Redesigning an antibody against a glutaredoxin domain-containing protein

The antibody covers a patch of this glutaredoxin domain-containing protein made of one face of a helix and the loops around it. The helix offers valine, tyrosine and methionine side chains with lysines at one edge, while the loops present a tryptophan, another methionine and exposed backbone. The binder is an Fv, the paired variable domains of a heavy and a light chain.

Target sequence: MKKVSIYSTPWCVYCKMAKKFFEANKINFEEHDVASDAKSRDEMIKKTGQMGVPVIDVGGKIVIGFDQLKLKELLGLK

Starting antibody: VH: QVQLQQSAAELARPGASVKMSCKASGYSLTDLVIHWIKQRPGQGLEWIGYIYLESGLTEYNQKFRDKTTLTADKSSSTAYMQLSSLTSEDSAVYYCAREAGYSQVLAYWGQGTLVTVSA VL: QAVVTQESALTTSPGETVTLTCRSSTGAVALLGNANWVQEKPDHLFTGLIGGTSNRMPGVPARFSGSLIGDKAALTITGAQTEDEAIYFCALGYGKDRVFGGGTKLTVL

Computed backbone of the complex, before any changes:
């Protein structure tokens, strides 16, 4: 199973949708709250050059935003 | 390019309810998240809440939770907001706005629906 | 509870750089992770400019930039133009809520 990480904030609507998508597809994920965790925030900015969330890392491949088609492709879904 | 078209102005009496609409059209109509914002004359903006059209998932500013009901018809890309138990404090222009994906910006706004509550 | 504070009015001239600020009553904006800037032009014409503190929307002129300055969010207009005369609202995220500032009326003379 590819390692999935999500960089998120508590108030982010598309982050909430991404997490629900993972749960519905039984995808385990690690969540990084970039509002409260400065190290995770710096890591996200280094990886992407920007501050918007969600940022989703699927086995080292970065998806900026909740792009269901790209996530399905990377996760081997449907 | 998304365009949001809101329903016509409403004139109502105190104690009544009104329901307004926000129809999205144009490109990229998937995963619509529509926010609602209140602007009273000479006042700033107040965030009311949002609805995710695909699932009907809503979140409300607690101030508006007993005043407003957000619903949607995803087949027509239309969000609705109902205001209940109207008072003069509800007289305002109400806007819908689409949140752009990862940027969390209220990028595209409707033209507003004027609600006038008059005895 | 949270209060978002903006300058009530600012005046600039065409070609000058002007910076609008947005302060949270609860602490440094950097800890919130998200500031939005919205422009209101006459006849209630609203346009989103900046989200995620620094992400400019497509179609928004490059002279608009968002940043953090100290404990505040900032909108900078580098080389202001007469069409930039408008009211600028900041919105900050607080959990699932959003709170707008009172807006800054920018006059370009």
């Amino acid at each position: 199973m590819k390692k999935v990480s999500i960089y998120s904030t508590p108030w982010c609507v598309y982050c909430k949708m991404a997490k629900k998508f993972f749960e519905a597809n039984k995808i385990n994920f690690e969540e990084h709250d970039v509002a409260s965790d400065a190290k995770s925030r710096d890591e996200m900015i280094k990886k992407t050059g920007q501050m918007g969330v969600p940022v989703i890392d699927v086995g080292g491949k970065i998806v900026i935003g909740f792009d269901q088609l790209k996530l399905k492709e990377l996760l081997g879904l449907k | 390019q998304v365009q949001l078209q809101q329903s016509a102005a409403e004139l109502a009496r105190p104690g009544a309810s009104v329901k307004m609409s926000c129809k999205a059209s144009g490109y990229s109509l998937t995963d619509l998240v529509i926010h609602w914002i209140k602007q009273r004359p000479g006042q700033g903006l107040e965030w009311i809440g949002y609805i995710y059209l695909e699932s009907g998932l809503t979140e409300y500013n607690q101030k508006f939770r007993d005043k407003t009901t957000l619903t949607a018809d995803k087949s027509s890309s239309t969000a609705y907001m109902q205001l209940s138990s109207l008072t003069s404090e509800d007289s305002a222009v109400y806007y819908c706005a689409r949140e752009a994906g990862y940027s969390q910006v209220l990028a595209y706004w409707g033209q507003g629906t004027l609600v006038t509550v008059s005895a | 509870q949270a209060v978002v504070t903006q300058e009530s009015a600012l005046t600039t001239s065409p070609g000058e750089t002007v910076t609008l600020t947005c302060r949270s009553s609860t602490g440094a904006v950097a800890l919130l992770g998200n500031a939005n800037w919205v422009q209101e032009k006459p006849d209630h014409l609203f346009t989103g400019l900046i989200g995620g503190t620094s992400n400019r929307m497509p179609g928004v002129p490059a002279r608009f930039s968002g940043s953090l300055i100290g404990d505040k969010a900032a909108l900078t207009i580098t080389g202001a133009q007469t069409e930039d005369e408008a009211i600028y609202f900041c919105a900050l995220g607080y959990g699932k809520d959003r709170v707008f500032g009172g807006g800054t009326k920018l006059t370009v003379l």

Residues are numbered sequentially along each chain, not by an antibody numbering scheme. All structures and binding outcomes here are computed predictions, and none is measured in the laboratory. Each step alters the working design, the best one so far, and is compared with it.

The first step, light-chain Ala30→Met, leaves predicted binding about the same. In CDR-L1, the alanine grazes target Arg41, and the longer methionine merely grazes Ala35 instead. Light-chain Arg98 gains a hydrogen bond to the target's Trp11 backbone, with no evident net benefit. The working design keeps alanine.

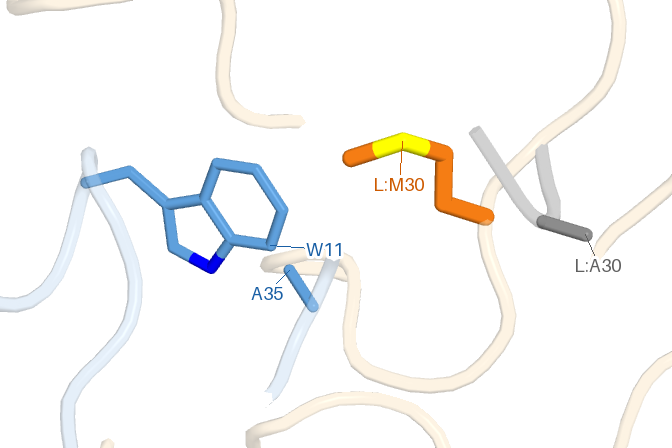
Light-chain Ala30→Met near target Trp11 and Ala35, with the old side chain in gray, the new one in orange and target residues in blue. Here and below, any dashes link polar atoms that lie close in one sampled model; the discussion ignores those that don't recur across predictions.

Light-chain Leu32→Ile is predicted to improve binding. The leucine makes only faint contact with target Trp11, whereas the isoleucine settles against Thr9, Val34, Arg41 and Met51. Its CDR-L1 neighbors join in, Ala30 against target Trp11 and Leu31 against Met51. The two side chains are isomers, so branching closer to the backbone probably seats the loop better on this largely nonpolar patch. Ile32 is carried forward.

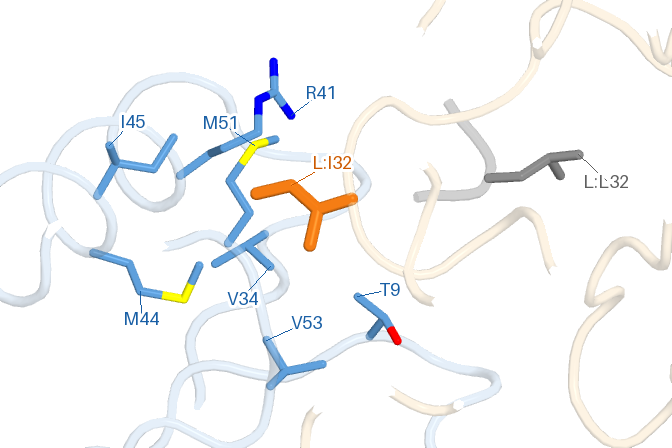
Light-chain Leu32→Ile among target Thr9, Val34, Arg41 and Met51.

Heavy-chain Tyr102→Ala gives a predicted loss. This CDR-H3 residue keeps its backbone-to-backbone hydrogen bond with target Val53, but without the ring it no longer rests on Gly52 and Ile64. Light-chain residues 30 to 32 also shed contacts with target Trp11, Met51 and Val34. Removing the ring with nothing in its place seems to loosen the fit, and tyrosine stays for now.

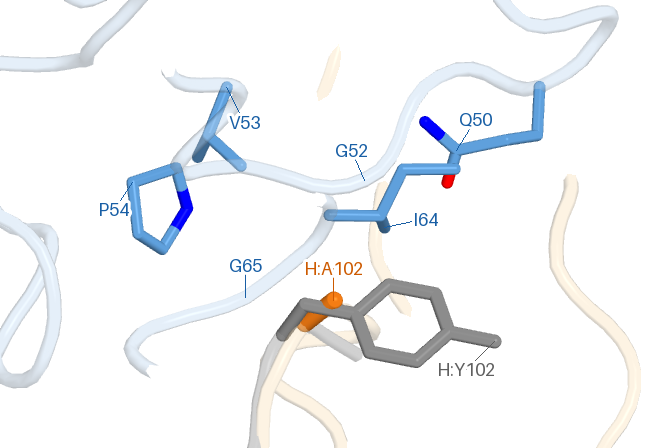
Heavy-chain Tyr102→Ala beside target Gly52, Val53 and Ile64.

With heavy-chain Asp31→Glu + Leu57→Arg, the predicted loss is large. Asp31 in CDR-H1 hydrogen-bonds to target Gln68 and, through its backbone, to Tyr14, while Leu57 in CDR-H2 lies against Lys16 and Lys20. The variant cannot be placed reliably on the target. Glutamate may overreach, or arginine may be repelled by the lysines, but the effects cannot be separated. Neither is kept.

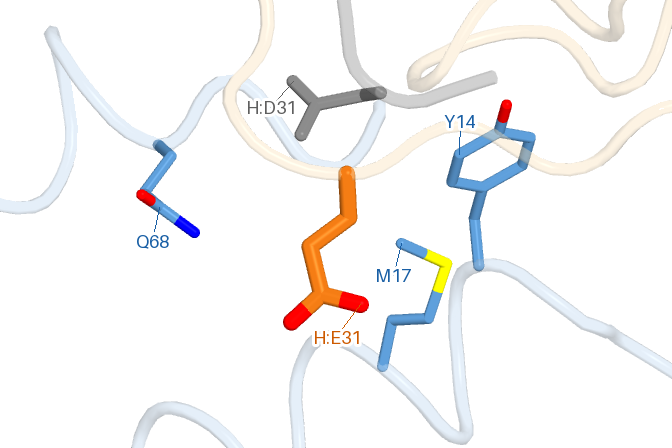
Heavy-chain Asp31→Glu with target Tyr14, Met17 and Gln68.

Heavy-chain Tyr52→Trp is predicted to impair binding. Both rings contact target Met17 from CDR-H2, but only tyrosine hydrogen-bonds to Gln68. Elsewhere, heavy-chain Asp31 reaches target Met17 and light-chain Gly95 bonds to the Trp11 backbone, while contacts with Gly52, Trp11 and Met51 disappear. The missing hydroxyl and added bulk plausibly outweigh the gains, and Tyr52 remains.

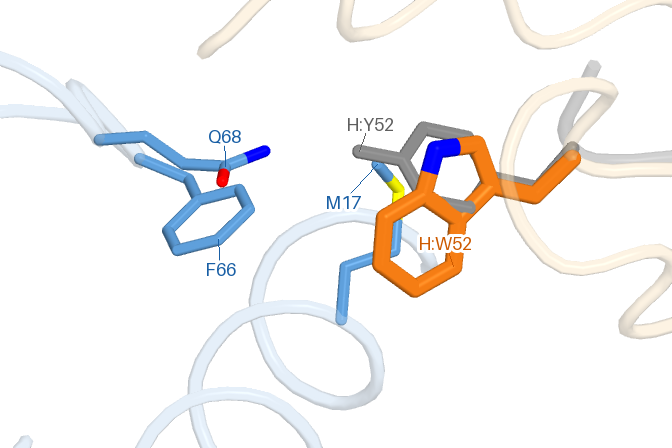
Heavy-chain Tyr52→Trp near target Met17, Phe66 and Gln68.

Heavy-chain Leu57→Ala + Glu59→Ile is predicted to bind much more weakly. In the working design, these CDR-H2 residues meet the target's lysines, Leu57 lying along Lys16 and Lys20 and Glu59 forming a salt bridge with Lys16. No dependable arrangement emerges for the variant. It gives up both nonpolar cover and a complementary charge, and either could matter. The pair is discarded.

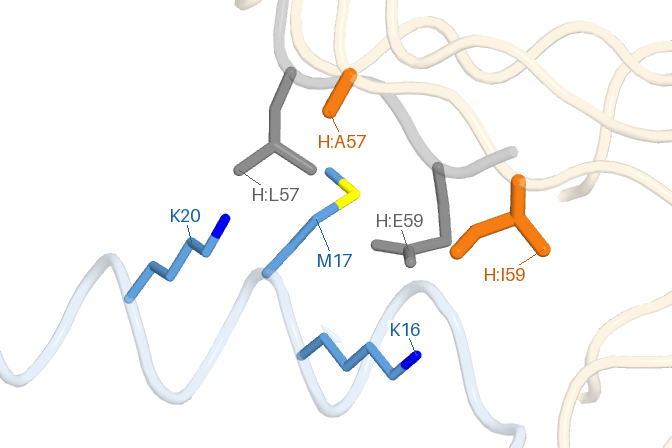
Heavy-chain Leu57→Ala + Glu59→Ile facing target Lys16, Met17 and Lys20.

Heavy-chain Tyr50→Gly brings a large predicted loss. The CDR-H2 tyrosine sits against target Val13, and with glycine the position of the antibody becomes uncertain. Deleting the whole side chain probably leaves a gap against the helix and may unsettle the loop. Tyr50 is retained.

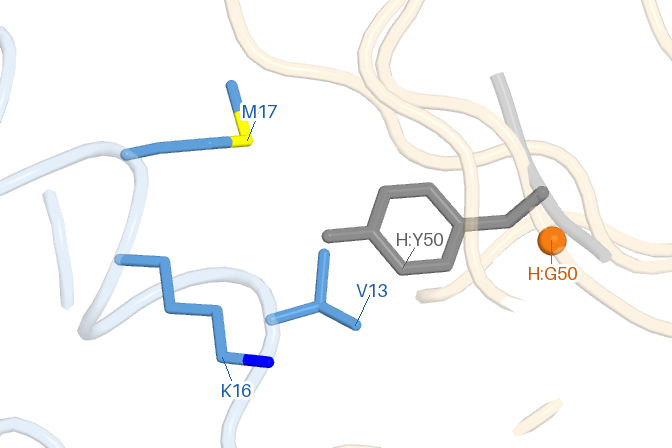
Heavy-chain Tyr50→Gly opposite target Val13, Lys16 and Met17.

The variant with light-chain Asn34→Trp is predicted to bind more weakly. Asparagine contacts target Trp11, and tryptophan adds Thr9 while light-chain Arg98 also comes against Trp11. However, the CDR-L1 neighbors Ala30, Leu31 and Ile32 lose their contacts with target Trp11, Met51 and Arg41, respectively. The large ring appears to crowd its own loop, and it is not adopted.

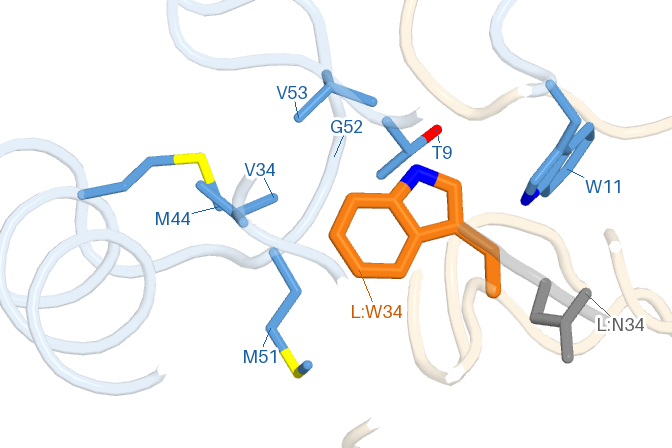
Light-chain Asn34→Trp among target Thr9, Trp11, Val34 and Met51.

Light-chain Asn34→Gly makes no appreciable difference to predicted binding. Glycine only brushes target Trp11, so the asparagine's closer contact seems to contribute little. Together with the tryptophan result, this suggests that position 34 mainly needs to leave room. The working design keeps Asn34.

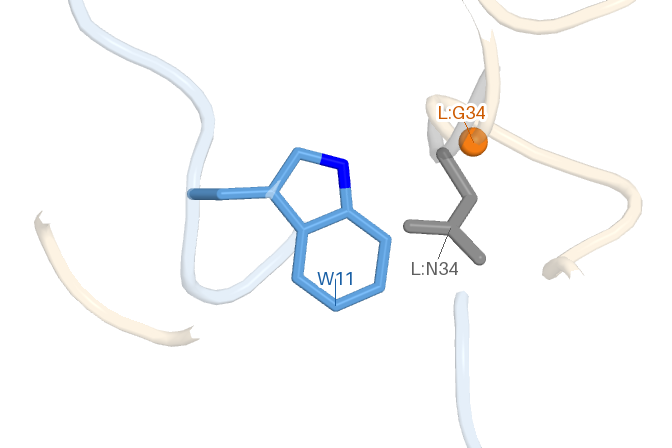
Light-chain Asn34→Gly next to target Trp11.

Heavy-chain Asp31→Asn yields a predicted gain. Asparagine preserves the hydrogen bonds to target Tyr14 and Gln68 and adds one to the Phe66 backbone. Heavy-chain Glu54 also begins bonding to Gln68. An amide has nearly the shape of aspartate's carboxylate but can donate hydrogen bonds, which likely suits a backbone carbonyl here. Asn31 enters the working design.

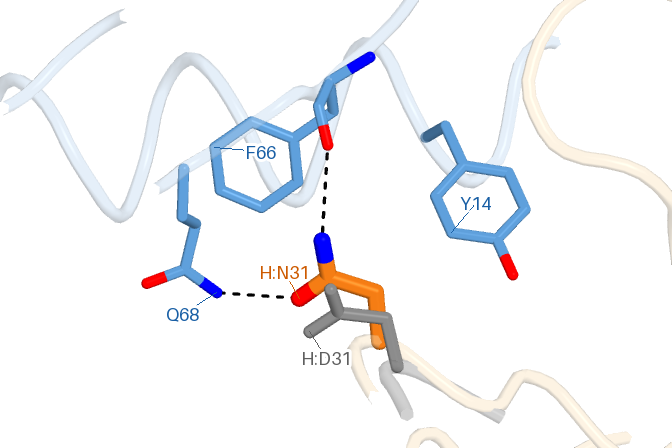
Heavy-chain Asp31→Asn with target Tyr14, Phe66 and Gln68.

Light-chain Ser54→Val is predicted to improve binding. The CDR-L2 serine scarcely reaches target Met51, while valine fits against it, and light-chain Leu31 gives up its own contact there. A small hydrophobic side chain is probably a better partner for methionine than a hydroxyl is. Val54 is carried forward.

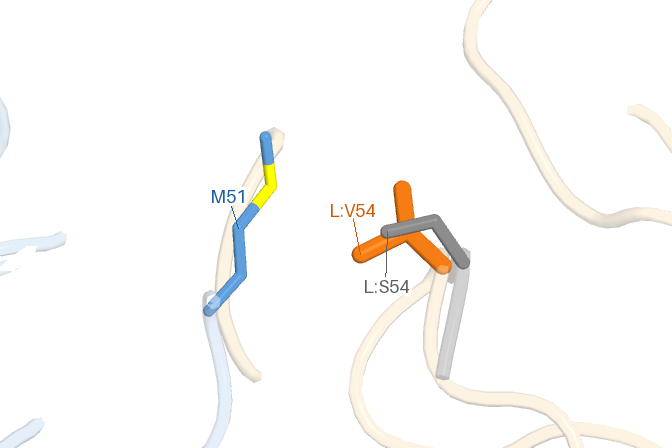
Light-chain Ser54→Val beside target Met51.

For heavy-chain Leu32→Met + Val33→His, the outcome is a large predicted loss. In CDR-H1, Leu32 is at the fringe of target Tyr14, whereas Val33 nestles against Val13 and Tyr14 and bonds to the latter through its backbone. The variant has no trustworthy modelled position. A larger, polar histidine may fit this snug spot poorly, though methionine could share the blame. Both are dropped.

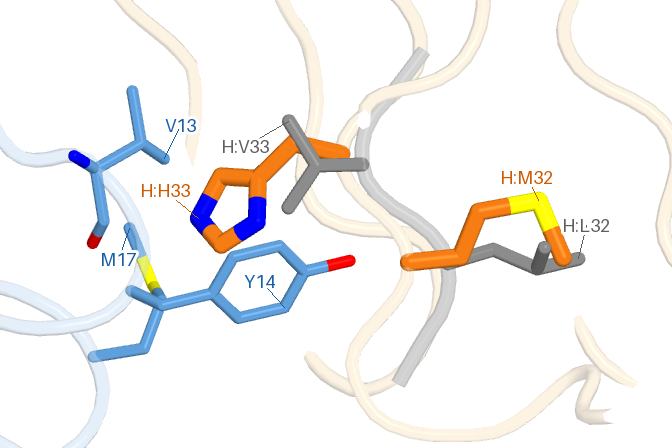
Heavy-chain Leu32→Met + Val33→His near target Val13, Tyr14 and Met17, with the variant laid onto the earlier design's pose.

Heavy-chain Glu99→Pro + light-chain Ile32→Gly is predicted to impair binding severely. Glu99 in CDR-H3 lies against target Val13 and Tyr14, with a backbone hydrogen bond to Tyr14, and Ile32 meets Val34, Arg41 and Met51. How the variant would sit is unresolved. Proline constrains the backbone and lacks an amide hydrogen, while glycine removes the isoleucine's packing, so either could be responsible. The working design is unchanged.

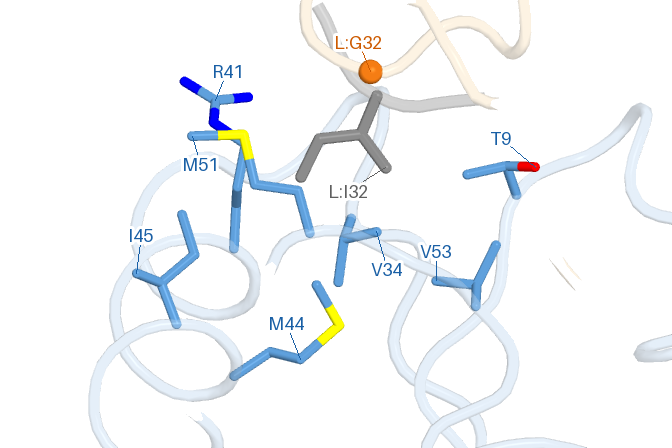
Light-chain Ile32→Gly among target Val34, Arg41 and Met51, with the variant laid onto the earlier design's pose.

Heavy-chain Tyr50→Phe is predicted to bind far more weakly. By now the tyrosine touches both Val13 and Met17 of the target, and phenylalanine keeps only Val13. The hydroxyl evidently matters, yet it shows no hydrogen bond to the target, and the contacts do not fully explain so large an effect. Tyrosine stays.

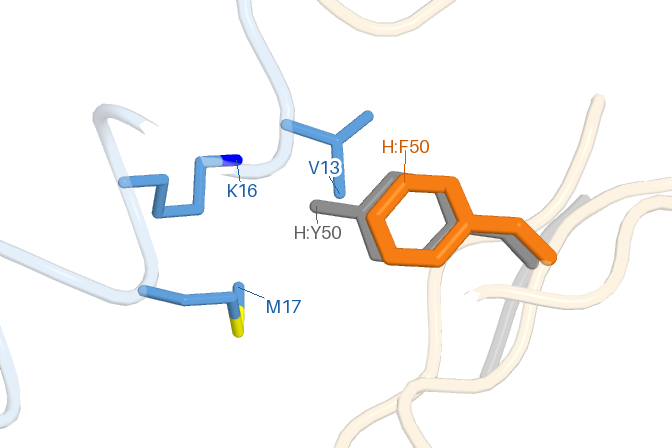
Heavy-chain Tyr50→Phe facing target Val13, Lys16 and Met17.

Heavy-chain Tyr50→Val produces a large predicted loss. Valine holds target Val13 but misses Met17. Heavy-chain Asn31 loses packing against target Phe66, and Val33 loses its bond to Tyr14, despite new contacts from heavy-chain Glu59 to Lys16 and light-chain Leu31 to Arg41. Since glycine, phenylalanine and valine all fare badly, this position seems to need the complete tyrosine, which is kept.

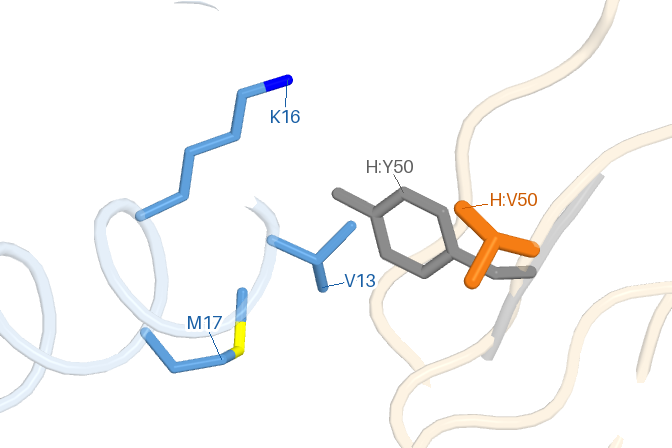
Heavy-chain Tyr50→Val against target Val13, Lys16 and Met17.

Heavy-chain Gly101→Gln + Tyr102→Ala is predicted to bind more tightly. Glycine hardly meets target Tyr14 and Val53, but glutamine lies against Tyr14 and Phe66 and hydrogen-bonds to the Phe66 backbone. Alanine surrenders the ring's contacts with Gly52, Ile64 and Gly65 while keeping the backbone bond to Val53. Heavy-chain Asn31 also loses packing on target Phe66, and light-chain Ile32 on Val34. Tyr102→Ala alone was a predicted loss in an earlier background, so glutamine probably compensates. It is never tested alone, however, and may depend on the space alanine frees. Both are kept.

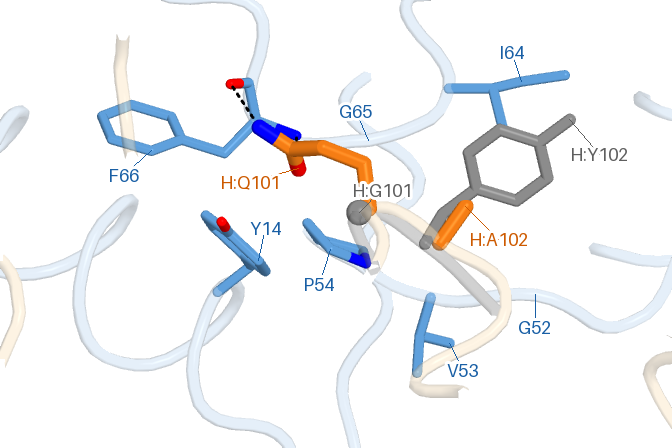
Heavy-chain Gly101→Gln + Tyr102→Ala among target Tyr14, Val53, Ile64 and Phe66.

This is the best design overall, combining heavy-chain Asp31→Asn + Gly101→Gln + Tyr102→Ala with light-chain Leu32→Ile + Ser54→Val. It is predicted to bind far more tightly than the starting antibody, and its interface is modelled with confidence.

Final antibody: VH: QVQLQQSAAELARPGASVKMSCKASGYSLTNLVIHWIKQRPGQGLEWIGYIYLESGLTEYNQKFRDKTTLTADKSSSTAYMQLSSLTSEDSAVYYCAREAQASQVLAYWGQGTLVTVSA VL: QAVVTQESALTTSPGETVTLTCRSSTGAVALIGNANWVQEKPDHLFTGLIGGTVNRMPGVPARFSGSLIGDKAALTITGAQTEDEAIYFCALGYGKDRVFGGGTKLTVL

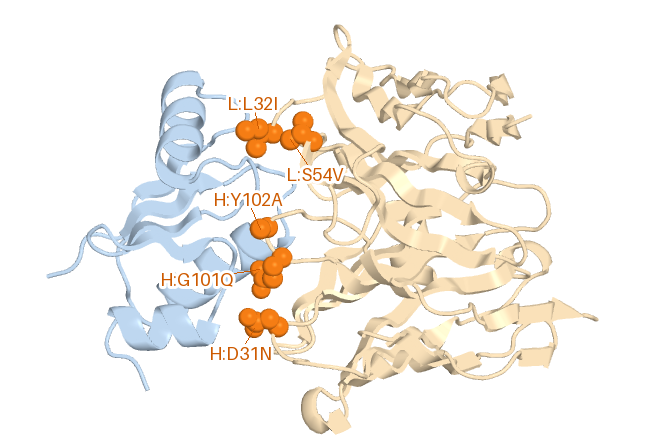
The whole final complex, with the target in pale blue, the antibody in pale orange and side chains that differ from the start as orange spheres.

Against this target, the predictions favor close packing on the helix at Val13, Tyr14 and Met17, supplied by heavy-chain Val33, Tyr50, Tyr52 and Glu99. Positions 50 and 52 prefer tyrosine to the other aromatics tried. Heavy-chain Leu57 and Glu59 give the lysine edge nonpolar cover and a negative charge, although they are changed only in pairs.

Around target Phe66 and Gln68, the predictions favor amides that donate hydrogen bonds, namely heavy-chain Asn31 and, in company with Ala102, Gln101. Heavy-chain position 102 bonds to target Val53 through its backbone with either side chain. Around target Met51, branched hydrophobic residues do best, with isoleucine at light-chain 32 and valine at 54.

The changes to avoid are bulk at light-chain 34 beside target Trp11, replacing heavy-chain Tyr50, and trimming heavy-chain Tyr102 on its own. Paired substitutions that disturb the contacts along the helix also bring large predicted losses.